Target, a bacterial DDE Tnp4 domain-containing protein: MNVGTVFRWKDFPDPRDGGVKARWFIYLGDSGYLSQVLIAYPCTTTSQINHFQDGGDRRSHDHYLFKKSPKSPFEEDCILDFDEPPHTPRKSSLENNLSIEEKGELDEQTLRMIYNRVCRSRTYSKVILMDIHESFNKAGITGLKKPK

Starting design, a 76-residue minibinder: MSEELKEDFEPLIEAFKTGRYGEYYEKYKGQWREILRELQRRIFRILEKPPTPELKAELEDLLDAYEIVQALAVAQ

Modelled complex:
């Protein structure tokens, strides 16, 4: 799994919402913790687009709509909510996971937009943002402003 | 989170660590998603701080518990 990999987790038990159901993610990076614990930073998307429209309870959230298209790794219209923090599973729990299917990778221009939006978000900690910055650099997406 | 679960949370993490969690399994079955939410909240709060060996040990315990409880939540 690489920076920008889109993946589907078939039976994700969402700690924030709902029951066990399929969830879609964008892999933003990973990090060690004192060089021994490897943590992944997947962010999730939602098909509940109406929550971000006029009258929706998230209409003021910074967000990006991925339109369904033949070139998109997403199978339906979905929203990335930049005011929703990432998940922080152990990286190894994403590897060799039969419930996870990789769906493709986002292009560099989209990933640069995502990086800039999460850096302006108040929900991503500076520690996590620095880990994401390093992960993008290692993936060849360079010239990014360091998080403040 | 209920007051009882709040009081049991540290003992519950320790029970998962030692493998002696049967009493807590029966007590809290049906609440695994609430427990996952609290575990994730604690993990995220550790990741807001500069790393230390004490926080690393706590993080590892939380991640281990998270993986077990995640499997329990899926199985029910």
């Amino acid at each position: 799994m690489n920076v920008g990999t889109v993946f589907r987790w078939k039976d994700f038990p969402d700690p924030r919402d709902g029951g066990v159901k399929a969830r879609w993610f964008i892999y933003l990076g990973d990090s060690g913790y004192l060089s021994q614990v490897l943590i992944a930073y997947p962010c999730t998307t939602t098909s509940q687009i109406n929550h971000f429209q006029d009258g929706g309870d998230r209409r003021s959230h910074d967000h990006y709509l991925f339109k369904k298209s033949p070139k998109s790794p997403f199978e339906e219209d979905c929203i990335l909510d930049f005011d929703e923090p990432p998940h922080t599973p152990r990286k190894s729990s994403l590897e060799n996971n039969l419930s996870i299917e990789e769906k493709g990778e986002l292009d560099e221009q989209t990933l640069r937009m995502i990086y800039n939006r999460v850096c302006r978000s108040r929900t991503y900690s500076k520690v996590i943002l620095m880990d994401i910055h390093e992960s993008f650099n290692k993936a060849g997406i360079t010239g990014l402003k360091k998080p403040k | 989170m209920s007051e009882e679960l709040k009081e049991d949370f540290e003992p519950l993490i320790e029970a998962f660590k030692t493998g002696r969690y049967g009493e807590y399994y029966e007590k809290y079955k049906g609440q695994w998603r609430e427990i996952l939410r609290e575990l994730q909240r604690r993990i995220f709060r550790i990741l807001e701080k500069p790393p230390t060996p004490e926080l690393k040990a706590e993080l590892e315990d939380l991640l281990d518990a998270y993986e077990i409880v995640q499997a329990l939540a899926v199985a029910q």

The binder meets the target with its third and fourth helices. Helix 3 runs from the target loop holding Pro13, Pro15 and Arg16 to a nonpolar patch around target Pro85 and Ile128. Helix 4 lies against target Val37 and Ile39 and pairs two acidic side chains with target Arg90. All structures and binding effects here are computed from models, not measured.

Step 1 puts valine in place of the binder's Arg37 and leucine in place of its Gln40. The bottom line is much poorer predicted binding. In the parent, the best design so far, Arg37 hydrogen-bonds to the backbone of target Pro15, and Gln40 to target Arg16 and His87. Nonpolar side chains cannot make these bonds, which may be why the variant has no reliable placement.

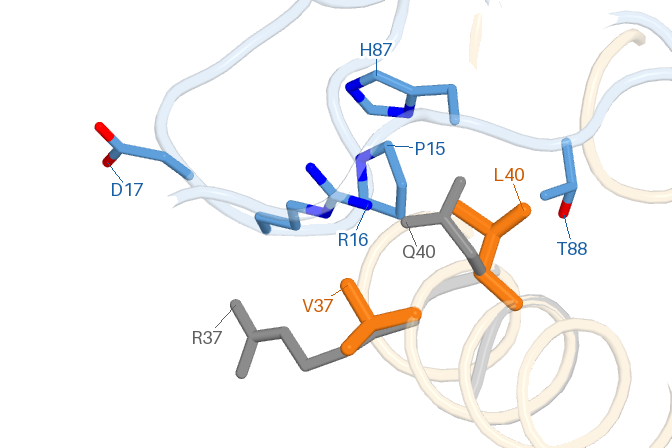
Leucine in place of Gln40 and valine in place of Arg37, overlaid on the parent's pose, with old side chains gray, new ones orange and target residues, including Pro15, Arg16 and His87, blue. In every panel, a dashed line is a polar contact in that particular model; the discussion ignores those that don't recur across predictions.

Step 2 has alanine in place of Leu12, aspartate in place of Arg20 and glutamine in place of Glu67. With these, the binder is expected to bind far worse. Only Glu67 has a steady partner in the parent, target Arg90. Losing that salt bridge could explain the uncertain docking, though the other substitutions might disturb the fold.

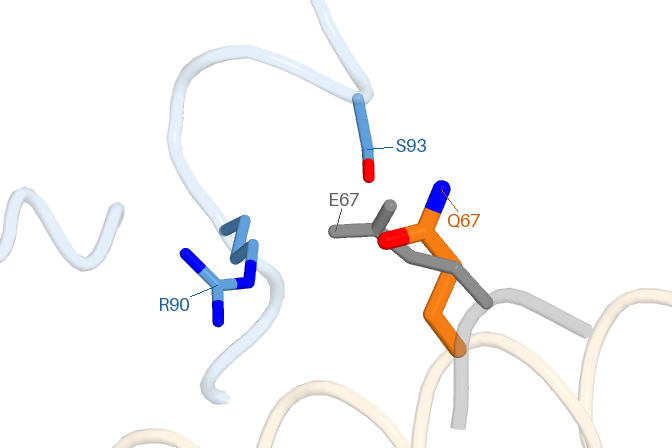
Glutamine in place of Glu67, with target Arg90 and Ser93.

For the step 3 binder, carrying alanine in place of Glu34 and methionine in place of Pro51, predicted association is about on par with the parent. Position 34 makes no lasting contact either way. Methionine gives up proline's packing against target Tyr33 and Leu34, while binder Leu59 gains target Val37, so small shifts may cancel. The parent stays.

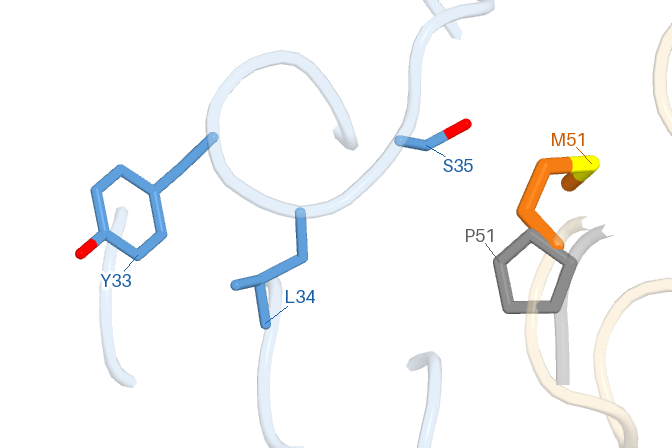
Methionine in place of Pro51, with target Tyr33, Leu34 and Ser35.

When step 4 puts valine in place of Lys56 and tryptophan in place of Glu60, modelled binding weakens sharply. Lys56 lies along target Tyr33, Leu34 and Val37 and hydrogen-bonds to target Gln36; Glu60 also touches that valine. No dependable complex emerges, perhaps because valine lacks lysine's reach or tryptophan is too bulky.

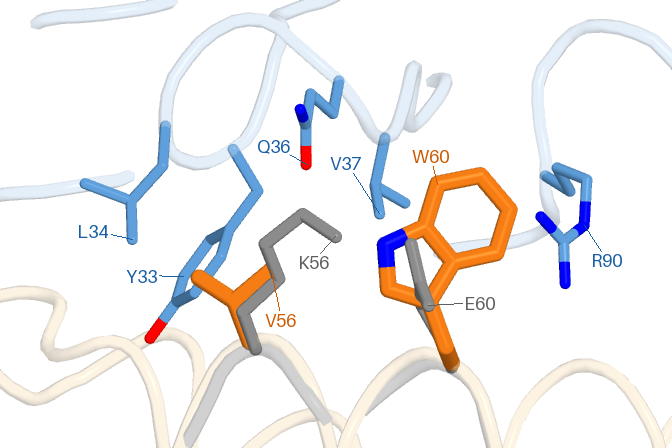
Valine in place of Lys56 and tryptophan in place of Glu60, overlaid on the parent's pose near target Gln36 and Val37.

In step 5, with methionine in place of Gln40 and tyrosine in place of Leu59, predicted binding goes far down. Methionine forgoes glutamine's hydrogen bonds, and tyrosine may crowd the space leucine fills against target Tyr33 and Ile39. The variant's position is too uncertain to test either idea.

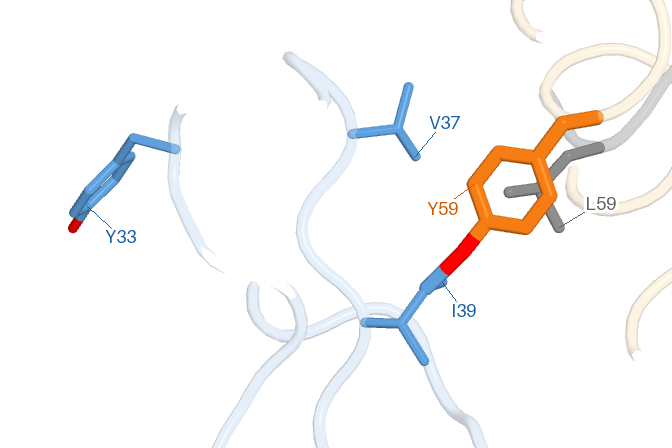
Tyrosine in place of Leu59, with target Tyr33, Val37 and Ile39.

Looking at step 6, glutamate in place of Gln40 and methionine in place of Pro51, the predicted verdict is strongly favorable. Glu40 trades hydrogen bonds to target Arg16 and His87 for a salt bridge with that arginine, and rests against target Pro15. Met51 only grazes target Ser35. Since the same methionine appears in the neutral step 3, the charge pair is the likelier cause, although it is not tested alone. Both substitutions enter the new parent.

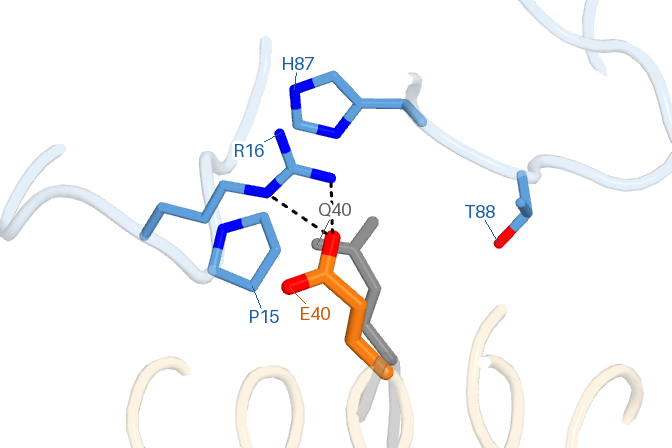
Glutamate in place of Gln40, with target Pro15, Arg16 and His87.

Step 7 brings lysine in place of Arg33 and methionine in place of Leu63, and the upshot is poorer predicted binding. Arg33 spreads across target Pro15, Asp17 and Gly18, whereas lysine just hydrogen-bonds to the glycine's backbone. Met63 keeps target Ile39 and Arg90 and adds target Pro89. Arginine's broad, flat end may cover the loop better, but the two effects are not separated.

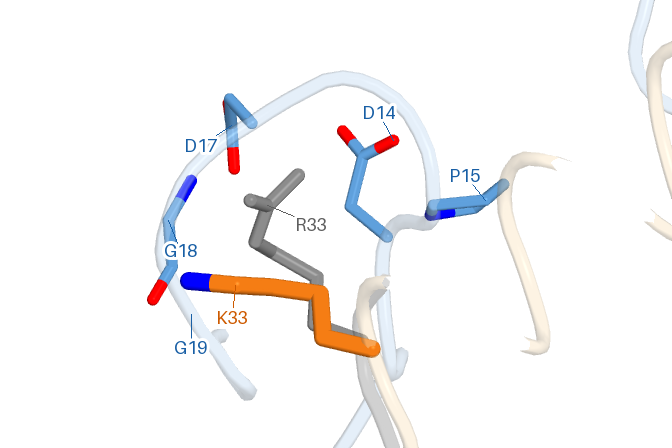
Lysine in place of Arg33, with target Pro15, Asp17 and Gly18.

With lysine in place of Leu47 and tryptophan in place of Ala73, the step 8 binder is expected to bind much worse. Leu47 nestles among target Ile39, Thr88 and Ile128, while Ala73 skims target Pro13 and Val20. The model finds no convincing fit, plausibly because a charge enters a largely nonpolar patch or a large ring lacks room.

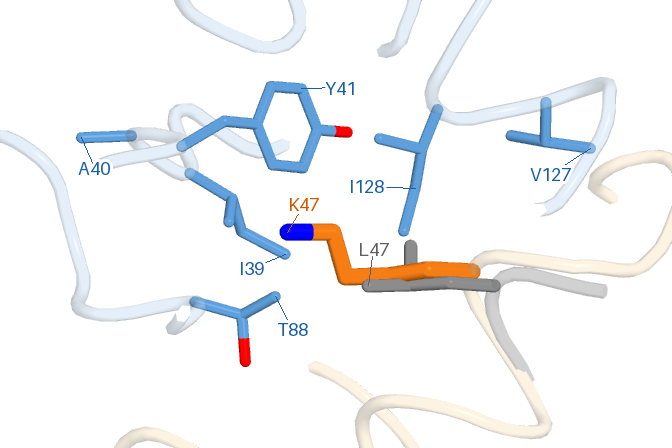
Lysine in place of Leu47, overlaid on the parent's pose near target Ile39, Thr88 and Ile128.

For step 9, with methionine in place of Arg37 and tyrosine in place of Lys56, computed association is heavily disfavored relative to the parent. Arg37 leans on target Pro15, and Lys56 on target Gln36 and Val37. These long, basic side chains may suit their sites, but the variant gives no trustworthy contacts to compare.

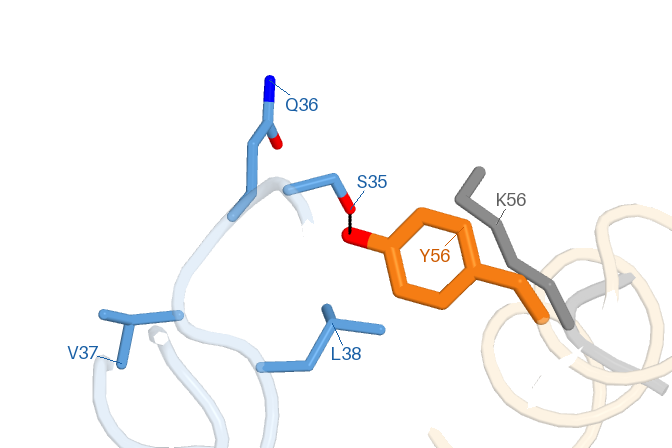
Tyrosine in place of Lys56, with target Gln36 and Val37.

When step 10 applies methionine in place of Leu36, aspartate in place of Glu60 and isoleucine in place of Val74, binding is predicted to weaken greatly. The original residues touch target Pro15, Val37 and Pro13, respectively. All three substitutions are conservative, yet no clear binding mode remains, and the contacts do not explain why.

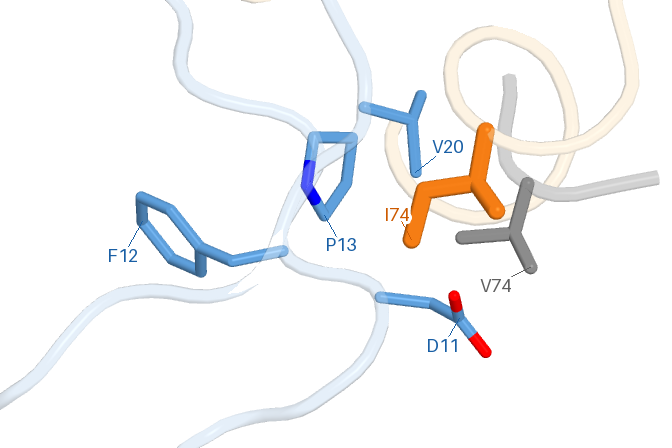
Isoleucine in place of Val74, overlaid on the parent's pose near target Asp11 and Pro13.

In step 11, with lysine in place of Arg33, tyrosine in place of Met51 and valine in place of Leu63, modelled binding goes down. Tyr51 reaches target Leu34 and Val63 adds target Val37, but Lys33 retains only target Gly18. Binder Leu47 also loses target Thr88, and binder Lys56 loses target Val37. The losses seem to outweigh the gains.

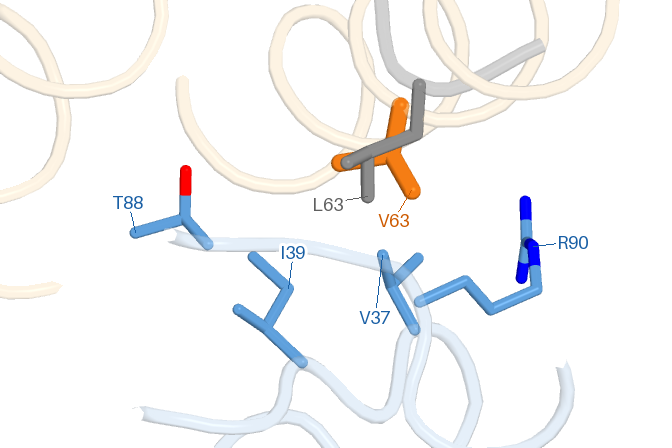
Valine in place of Leu63, with target Val37, Ile39 and Arg90.

Looking at step 12, alanine in place of Glu3, tryptophan in place of Tyr25 and arginine in place of Ala57, the computed verdict is favorable. None of these positions steadily touches the target, before or after. Elsewhere, binder Trp32 settles against target Pro13, Gly19 and Val20, while binder Glu67 loses packing against target Arg90 but keeps its salt bridge. The benefit may be indirect and cannot be assigned to one substitution. All three carry forward.

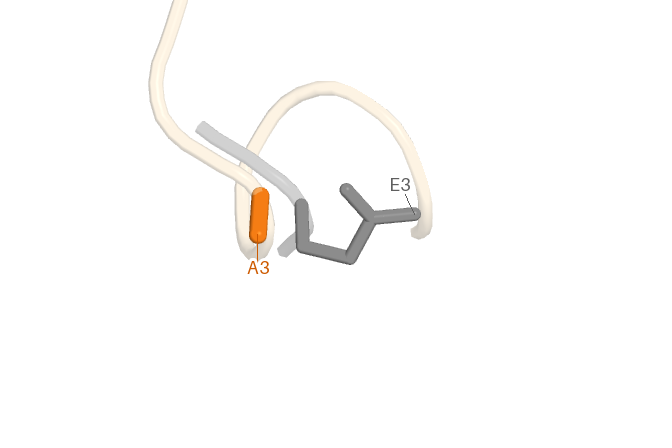
Alanine in place of Glu3, with no target residue near enough to draw.

Step 13 puts lysine in place of both Arg33 and Arg37, and arginine in place of Glu40. The bottom line is poorer predicted binding. Arg40 hydrogen-bonds to the backbone of target Pro85 and Pro86, but replaces the salt bridge to target Arg16 with a probably repulsive like charge. Both lysines touch target Pro15, yet Lys33 lacks arginine's hydrogen bonds to the target backbone at Pro15 and Asp17, another possible cost.

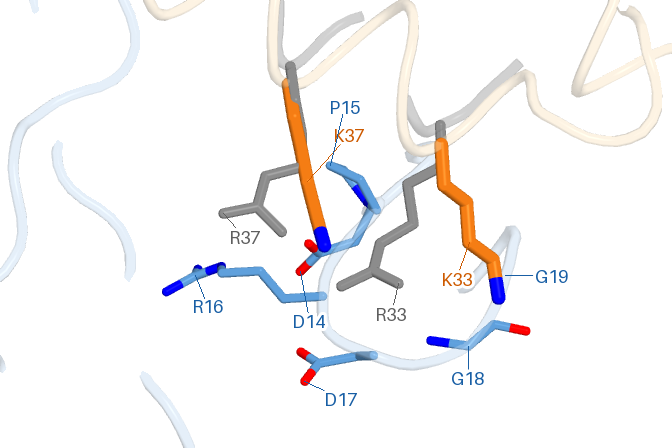
Lysines in place of Arg33 and Arg37, with the target loop from Asp14 to Gly19.

With phenylalanine in place of Ile13 and lysine in place of Ala75, the step 14 binder is expected to bind about the same. Neither position engages the target in either form, and contacts elsewhere shift only a little. The parent is retained.

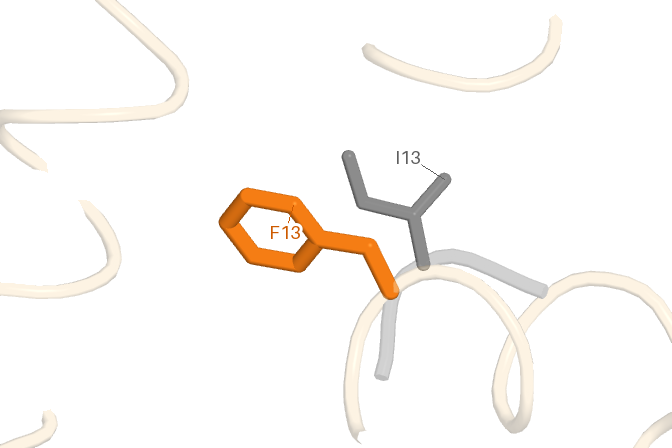
Phenylalanine in place of Ile13, with no target residue near enough to draw.

For the step 15 binder, carrying histidine in place of Leu63 and valine in place of Ala73, predicted association is strongly disfavored. His63 keeps target Ile39 and Arg90 and adds a hydrogen bond to the backbone of target Thr88. Val73 now presses on target Pro13, while binder Trp32 loses target Pro13, Gly19 and Val20. Valine may displace the tryptophan, or polar histidine may suit leucine's site poorly.

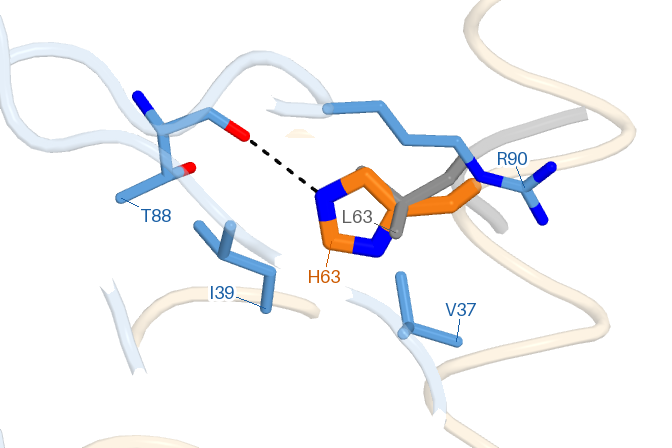
Histidine in place of Leu63, with target Ile39, Thr88 and Arg90.

When step 16 puts alanine in place of Glu48 and tyrosine in place of Glu67, modelled binding weakens severely. Glu48 merely brushes target Ser125 and Val127, whereas Glu67 forms a salt bridge with target Arg90 and a hydrogen bond with target Ser93. As in step 2, docking becomes unreliable, which casts suspicion on the loss of Glu67 without isolating it.

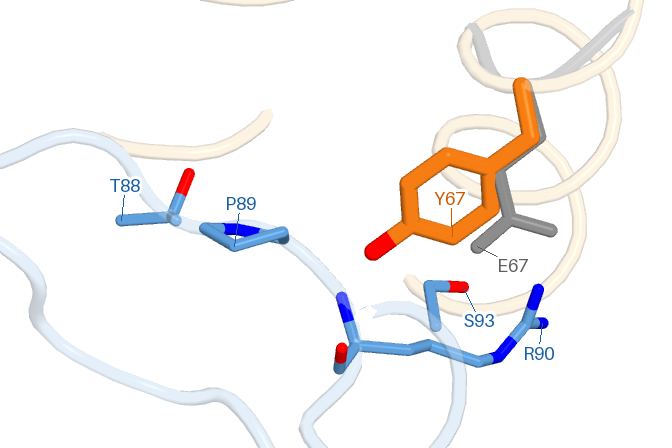
Tyrosine in place of Glu67, overlaid on the parent's pose near target Arg90 and Ser93.

The best design comes from step 12 and is predicted to bind far better than the start. It carries Ala3, Trp25, Glu40, Met51 and Arg57: MSAELKEDFEPLIEAFKTGRYGEYWEKYKGQWREILRELERRIFRILEKPMTPELKRELEDLLDAYEIVQALAVAQ

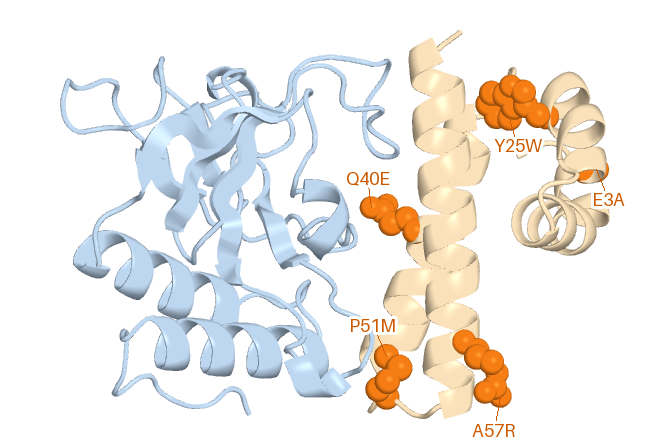
The whole final complex, target pale blue and binder pale orange, with side chains that differ from the start as orange spheres.

The predictions favor a binder that answers the target's arginines with acids: Glu40 for target Arg16, and Asp64 and Glu67 for target Arg90. They favor covering the target loop from Pro13 to Val20 with aromatic Trp32 and with Arg33 and Arg37. The binder's nonpolar Phe44, Leu47, Leu59 and Leu63 cover target Pro85, Ile128, Val37 and Ile39, and its long Lys56 reaches target Gln36.

Because substitutions come in groups, the cautions are inferences. On the binder, the predictions argue against nonpolar or positive residues at position 40, losing the acid at 67, lysine at 33 or 47, replacing Lys56 or Leu63, and enlarging Ala73.